Substitutions in an antibody Fv against a Streptomyces beta/gamma crystallin protein

The target is a beta/gamma crystallin 'Greek key' domain-containing protein from Streptomyces.

Target sequence: MKNLRKALAVAVAAAALCTTFATPAHAGRGSFAYRVDGWFEVFEIHDPEDGRCYNTLLGEAHGPANHTDRVAVLHRGTDCHDGAIVTFVEPGQWAPDHFGSVRFLVR

Starting Fv, numbered sequentially along each chain: VH: QVQLVQSGAEVKKPGASVKVSCKASGYDLTDLLLHWVRQAPGQGLEWMGNILPNEYYINYAEKFKNRVTMTRDTSISTAYMELSRLRSDDTAVYYCARKGRKDKDYYWGQGTLVTVSS VL: DIVMTQSPLSLPVTPGEPASISCRSSQNLVDPFGDNFLEWYLQKPGQSPQLLIYKASNRVSGVPDRFSGSGSGTDFTLKISRVEAEDVGVYYCFQTLQSPKTFGQGTKVEIK

The predicted pose of the binder on its target:
Amino acid sequence: MKNLRKALAVAVAAAALCTTFATPAHAGRGSFAYRVDGWFEVFEIHDPEDGRCYNTLLGEAHGPANHTDRVAVLHRGTDCHDGAIVTFVEPGQWAPDHFGSVRFLVR
Amino acid sequence: QVQLVQSGAEVKKPGASVKVSCKASGYDLTDLLLHWVRQAPGQGLEWMGNILPNEYYINYAEKFKNRVTMTRDTSISTAYMELSRLRSDDTAVYYCARKGRKDKDYYWGQGTLVTVSS
Amino acid sequence: DIVMTQSPLSLPVTPGEPASISCRSSQNLVDPFGDNFLEWYLQKPGQSPQLLIYKASNRVSGVPDRFSGSGSGTDFTLKISRVEAEDVGVYYCFQTLQSPKTFGQGTKVEIK
């Protein structure tokens, strides 16, 4: 948990600080797509706001494909609790994992 | 049987707004993904956006992003699509469509004709 | 945007004969689990669209088995093994992989 959070925060902070501190909210570009158990359609979060927590359908969400330009942090529970990180999904990557919430790191 | 019943036809002038309702029976909207699709006379189908179940988030097609608002009132099992600053090329039948958790659990509303004319 | 291109746009058919409709996407519709997020709809005259096929090849419960979907990636086909009079209308393919979700132009099937 701490290793994953530390590594991700350091990497994203370095990438995101080319011009500003992350005081004002910024948004990613592109689509974060995931599946929900039993549904035959893809769910999406489009142009996600940096740092904002997006809750999904009670942990039934899985298999995200990250077509945004931000690193996505998957959390097992709702409200992106720090102690419940499942994994990170880099831009252009996907993961098989189930997750309950997701936030997007400042670039 | 699950049904989506939409509000009746409307005639609007350019520059006005229209709010189309879509009432679901037999299901709670909080467990449904709902799409809005329109079809201009003699034309094909055009996706406008969707509202996710149990999500606060709505995906709008970029074409409509600045003029469309999609909402829902789960207490009366009703969803709404409001399109503002209407133009004559917004004349179309507007459909709501839902998809549920099962492969046969999908339905379209009957459509709402919106005519925009001066 | 993913562009969906249908062929043909008009398809006159004789009852009892087969029909085939092609749909091509500008981008791959396969997700990481190998599912194709491609649907087929029929809109009969004066009616709302109805779903026939989901995930490229799965028939919705209640759709006659003369309808079949095939294809993967960017090339998809809807086949009707023996066209019946009730099959007339406009057929649309629809990608659900990413926003904006997009329809093909439609293929009008009618009895000649």

All structures and binding effects described here are inferred by computation, not observed in experiments.

The first mutant carries H:p.Lys102Phe in CDR-H3 (H: and L: mark the binder's heavy and light chains, and unprefixed residues are the target's). In this model, it appears to leave the binder no better or worse at binding. The lysine only grazes Gly38 and Phe40, whereas the phenylalanine rests against Gly38. H:Tyr57 gains contact with Phe43 and Leu57, but H:His35 loses its hydrogen bond to Glu41 and H:Pro53 leaves Trp39 and Phe43. The gains and losses may cancel, and the starting design is retained.

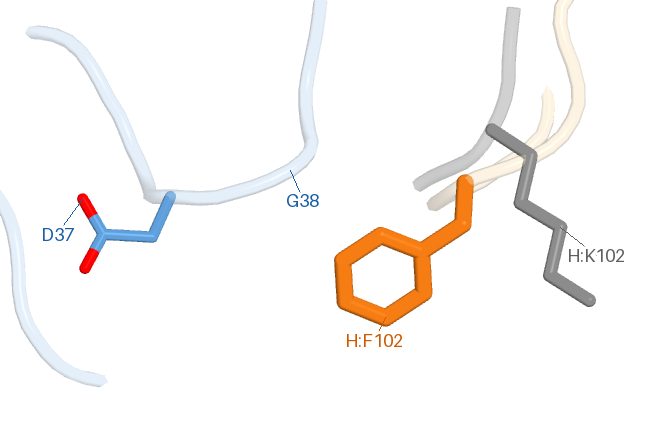
H:p.Lys102Phe near target Asp37 and Gly38, with the old side chain in gray, the new one in orange and target residues in blue. In every panel, a dashed line is a polar contact in that particular model; the text goes by what most predictions agree on, which may be fewer bonds.

Carrying H:p.Lys104Pro, also in CDR-H3, the binder is predicted to form a stronger interaction than the starting design does. The lysine has no stable contact with the target, but the proline lies against Phe40. Around it, H:Arg101 meets Gly38, H:Lys102 forms a backbone-to-backbone hydrogen bond with Gly38, and H:Tyr106 hydrogen-bonds to Glu41. Proline offers a nonpolar ring to the aromatic side chain and restricts its own backbone, which may hold CDR-H3 in a shape that suits this target loop. This becomes the best design so far.

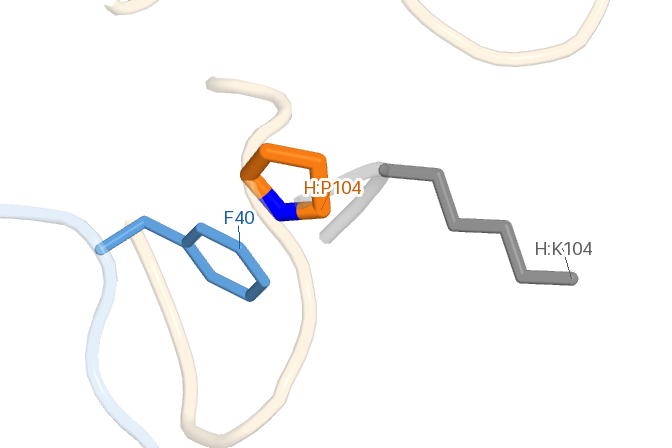
H:p.Lys104Pro beside target Phe40, with the old binder laid onto the new pose.

The next mutant combines H:p.Glu55Asp in CDR-H2 with L:p.Asp35Leu in CDR-L1, and the pair severely compromises predicted affinity. Beforehand, H:Glu55 touches Asn55 and L:Asp35 forms a salt bridge with Arg35. The mutant cannot be placed reliably on the target, so its contacts are unknown. Removing a negative charge beside the arginine is a plausible cause, but the shortened heavy-chain side chain could also contribute. Neither substitution is kept.

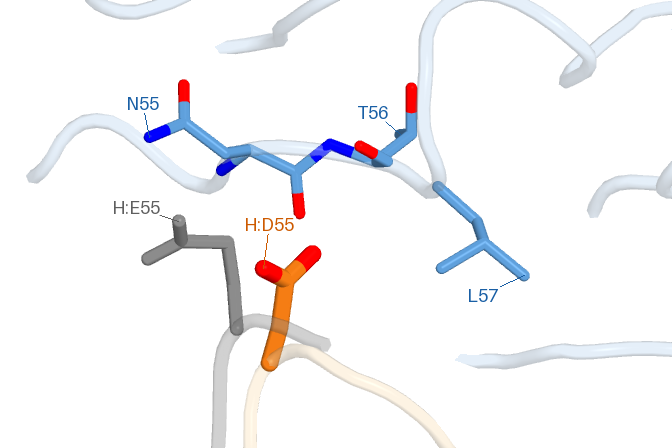
H:p.Glu55Asp with target Asn55, Thr56 and Leu57.

With L:p.Pro32Leu in CDR-L1, the modelled grip on the target loosens. The proline sits against Ala65 and Trp94, and the leucine keeps only Trp94. Neighboring L:Phe33 also comes away from Trp94, and H:Arg101 from Gly38. Leucine is amply hydrophobic, so the compact shape and constrained backbone of proline are probably what this spot favors. The proline stays.

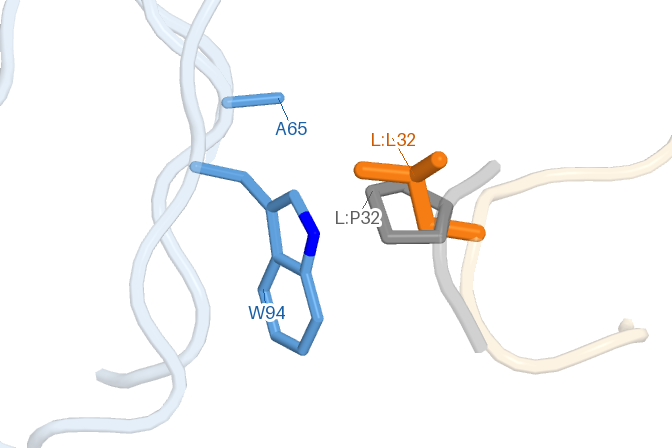
L:p.Pro32Leu with target Ala65 and Trp94.

Swapped into the best design so far, H:p.Tyr106His in CDR-H3 is expected to impair binding. The tyrosine hydrogen-bonds to Glu41, while the histidine makes no lasting target contact, and H:Arg101 again loses Gly38. Histidine can donate a hydrogen bond, but it is shorter and probably cannot reach the carboxylate. The tyrosine is retained.

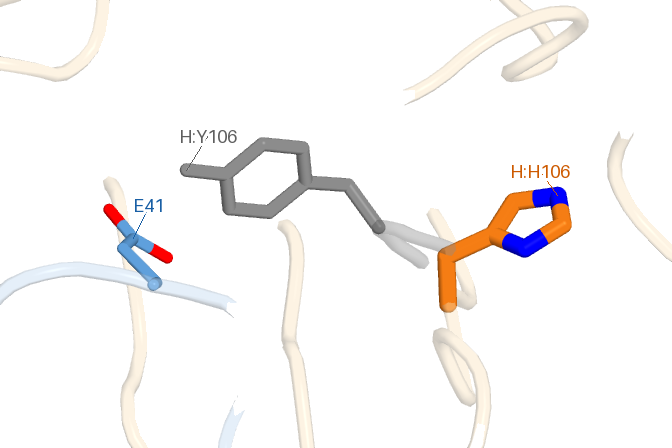
H:p.Tyr106His and target Glu41.

Per the model, L:p.Phe37Glu in CDR-L1 probably lowers affinity a great deal. The phenylalanine lies against Arg35 and Val42, whereas the glutamate merely brushes Val42 and forms no salt bridge with the arginine. L:Phe33 picks up Tyr34 and Val42, but hydrogen bonds from H:His35 to Glu41 and from H:Tyr57 to the Asn55 backbone disappear. Losing the ring and placing an acid near Glu41 may both be costly. The substitution is dropped.

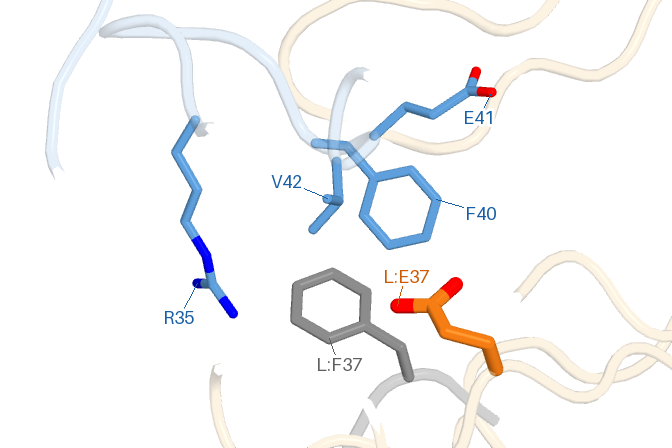
L:p.Phe37Glu among target Arg35, Phe40, Glu41 and Val42.

In this model, L:p.Ser99Ala in CDR-L3 appears to leave binding about where it was. The serine hydrogen-bonds to the strand residue Glu44, in part through its backbone. The alanine instead touches Glu44 and His46 and makes a backbone hydrogen bond to His46. H:Asn50 gains a hydrogen bond to Glu44, L:Gln98 reaches His67, and L:Lys101 takes over from H:Lys99 in the salt bridge with Glu41. This polar network seems able to rearrange around the missing hydroxyl, and the serine stays.

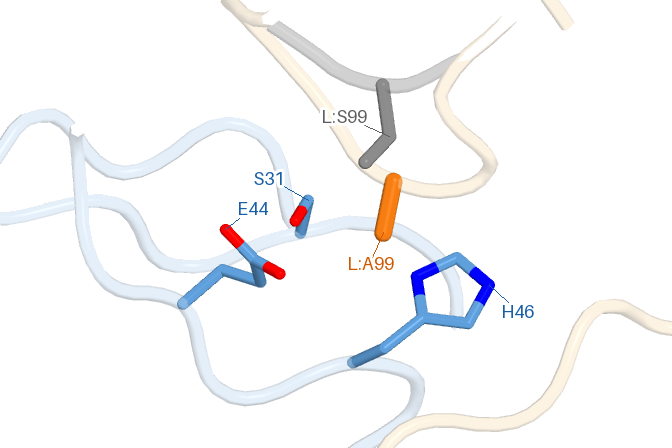
L:p.Ser99Ala with target Ser31, Glu44 and His46.

Carrying H:p.Pro104Ala, the binder forms a weaker predicted interaction than the best design so far. The alanine does not maintain the contact with Phe40, and the hydrogen bonds from H:Lys102 to Gly38 and from H:Tyr106 to Glu41 go with it. These arrived with the proline, which suggests that its benefit comes from the ring itself, beyond simply removing a lysine. The proline is kept.

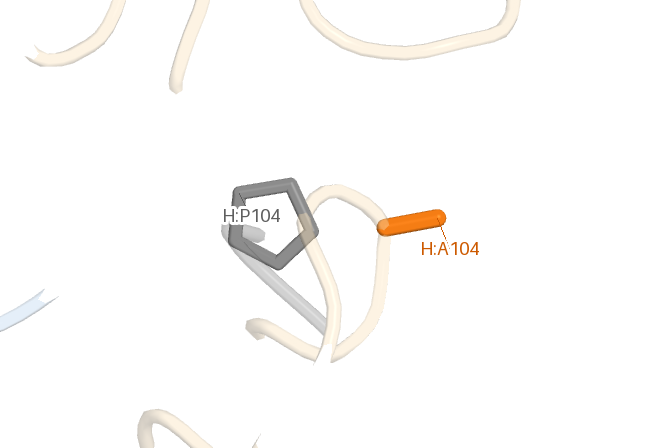
H:p.Pro104Ala, with the old binder laid onto the new pose and no target residue near enough to draw.

The H:p.Tyr106Asn substitution compromises computed affinity. The tyrosine's hydrogen bond to Glu41 is lost, and the asparagine finds no steady partner on the target. H:Arg101 also leaves Gly38, and L:Phe33 leaves His62. As with histidine, a shorter polar side chain seems unable to stand in for tyrosine, so the design is unchanged.

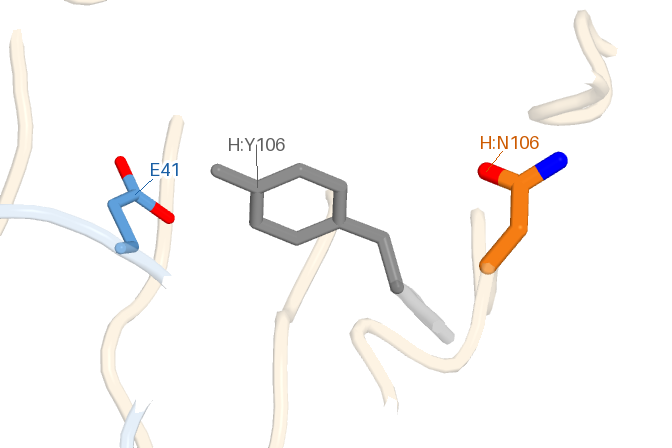
H:p.Tyr106Asn and target Glu41.

With L:p.Asp35Tyr in CDR-L1 and L:p.Leu97Ser in CDR-L3 together, the predicted grip loosens sharply. The tyrosine rests against Arg35 but cannot replace the aspartate's salt bridge. Position L:97 is marginal either way, with leucine skimming Val42 and serine skimming Val42 and Glu44. The binder shifts on the target and CDR-H2 trades contacts, with H:Pro53 leaving Trp39 and Phe43 as H:Leu52 and H:Tyr57 take them up. Both mutants that remove L:Asp35 fare very poorly, which points to its charge, although neither changes it alone. The pair is discarded.

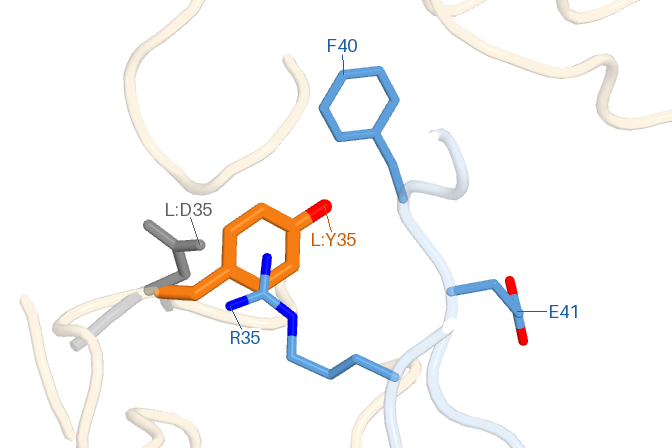
L:p.Asp35Tyr with target Arg35, Phe40 and Glu41, the old binder laid onto the new pose.

Swapped into the light-chain framework, L:p.Tyr54Phe is not expected to alter binding appreciably. Both rings lie against Phe40, so the hydroxyl seems dispensable. Elsewhere, H:Tyr57 gains Ile45 and H:Arg101 loses Gly38, which shows that the latter contact can go without an evident penalty. The tyrosine remains.

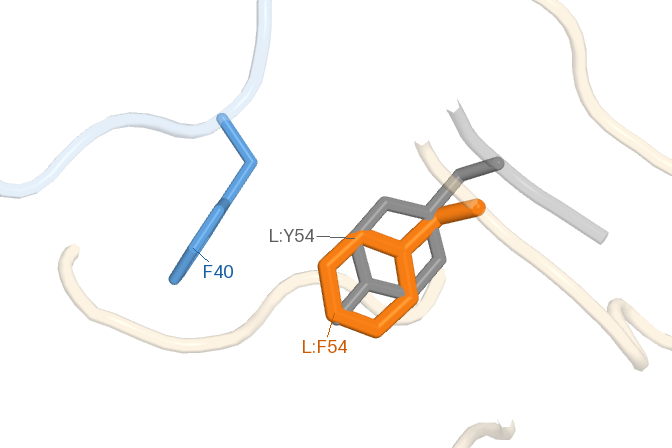
L:p.Tyr54Phe beside target Phe40.

Per the model, L:p.Phe37Trp probably boosts affinity. The tryptophan keeps the phenylalanine's contacts with Arg35 and Val42 and also covers Phe40 and Glu41. H:Lys99 and H:Arg101 gain hydrogen bonds to the backbones of Phe40 and Leu58, respectively. H:Pro53 moves from Trp39 and Phe43 to Leu58, and H:Glu55 leaves Asn55. The broader ring seems to fill the space along this loop more completely. This mutant, which also carries H:Pro104, becomes the best design so far.

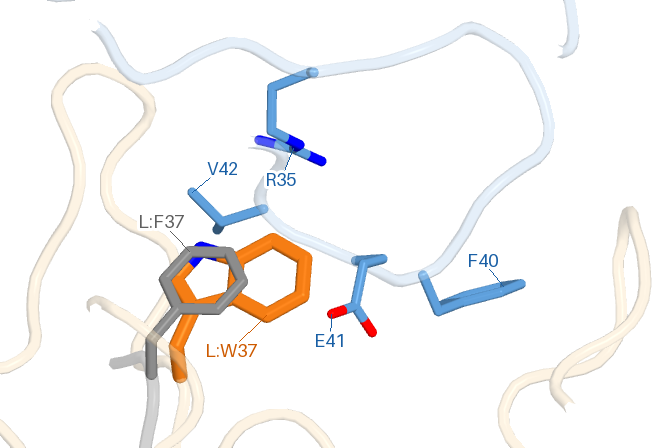
L:p.Phe37Trp among target Arg35, Phe40, Glu41 and Val42.

In this model, L:p.Phe33Glu in CDR-L1 together with L:p.Gln98Arg in CDR-L3 appears to leave the binder better at binding. The phenylalanine lies against His62, Gly63 and Trp94. The glutamate still touches Gly63 and Trp94, but now hydrogen-bonds to His62 and forms a salt bridge with Arg35. The glutamine is only faintly in contact with Glu44, whereas the longer arginine reaches His67. H:Asn59 also gains a hydrogen bond to His46, and H:Tyr57 meets Phe43. The added charge pairing is an attractive explanation, but the two substitutions cannot be credited separately. Both are carried forward.

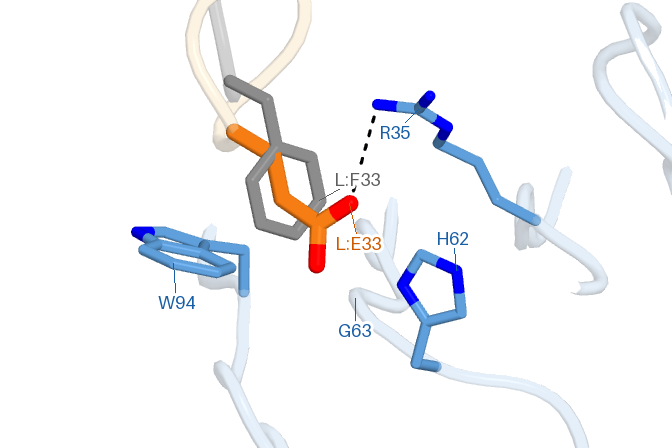
L:p.Phe33Glu with target Arg35, His62, Gly63 and Trp94.

Carrying L:p.Ser99Thr, the binder forms a predicted interaction that roughly matches that of the best design so far. Threonine reproduces the serine's hydrogen bonding to Glu44, including the backbone bond, and its methyl group adds no contact. Taken with the alanine result, this suggests that the position accepts various small side chains. The serine stays.

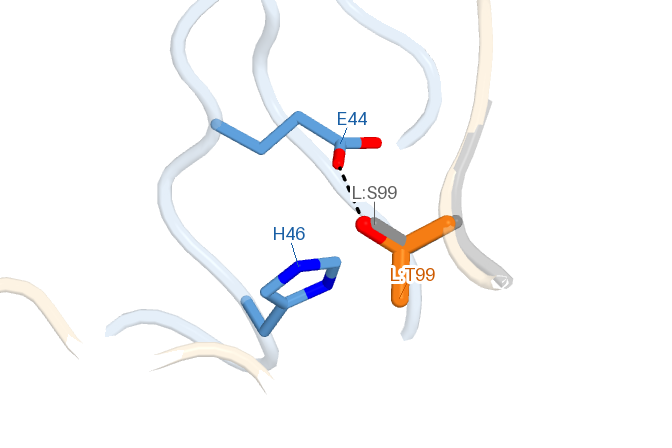
L:p.Ser99Thr with target Glu44 and His46.

The L:p.Trp37Arg substitution greatly compromises predicted affinity. The tryptophan spans Arg35, Phe40, Glu41 and Val42, but the arginine mutant yields no trustworthy pose from which to read contacts. A flexible cation probably replaces the broad ring poorly and may repel Arg35. Since glutamate also fares very badly here, the position seems to need aromatic surface more than either charge. The tryptophan is retained.

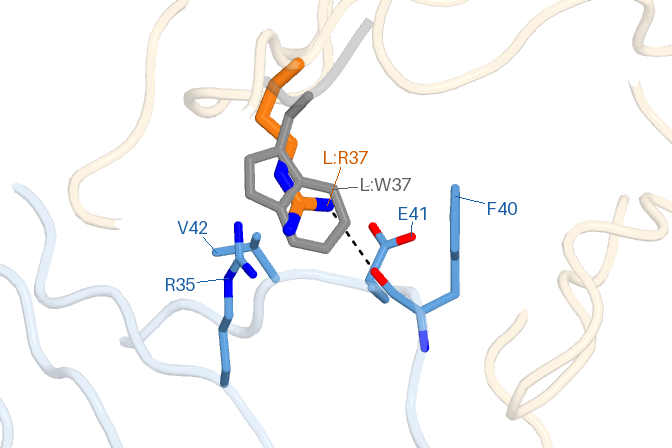
L:p.Trp37Arg with target Arg35, Phe40, Glu41 and Val42.

The best design overall carries H:p.Lys104Pro, L:p.Phe33Glu, L:p.Phe37Trp and L:p.Gln98Arg. It is predicted to bind far better than the starting design, and its interface is modelled with confidence.

Final Fv: VH: QVQLVQSGAEVKKPGASVKVSCKASGYDLTDLLLHWVRQAPGQGLEWMGNILPNEYYINYAEKFKNRVTMTRDTSISTAYMELSRLRSDDTAVYYCARKGRKDPDYYWGQGTLVTVSS VL: DIVMTQSPLSLPVTPGEPASISCRSSQNLVDPEGDNWLEWYLQKPGQSPQLLIYKASNRVSGVPDRFSGSGSGTDFTLKISRVEAEDVGVYYCFQTLRSPKTFGQGTKVEIK

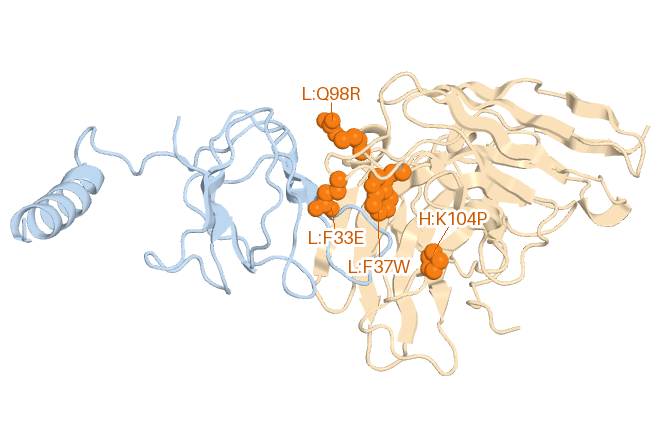
The whole final complex, with the target in pale blue, the binder in pale orange and side chains that differ from the start as orange spheres.

The predictions favor a binder that covers the target loop from Arg35 to Val42 with rings and meets its charges with opposite ones. The clearest preferences are a large aromatic at L:37, with tryptophan ahead of phenylalanine, and proline at H:104 against Phe40. Either tyrosine or phenylalanine serves at L:54. Arg35 is met by acids at L:31, L:33 and L:35, although none is tested alone, and the glutamate at L:33 is supported only alongside L:Arg98 on His67. Glu41 pairs with H:Lys99 and L:Lys101. Proline is preferred at L:32, against Ala65 and Trp94, and tyrosine at H:106, even though its bond to Glu41 is absent from the final model. Along the strand at Glu44 and His46, H:Tyr57 and H:Asn59 supply hydrogen bonds, and serine, threonine or alanine suffices at L:99.

The predictions argue against a charge at L:37, replacing the prolines at H:104 and L:32, shorter polar side chains at H:106 and, less certainly, giving up the acid at L:35.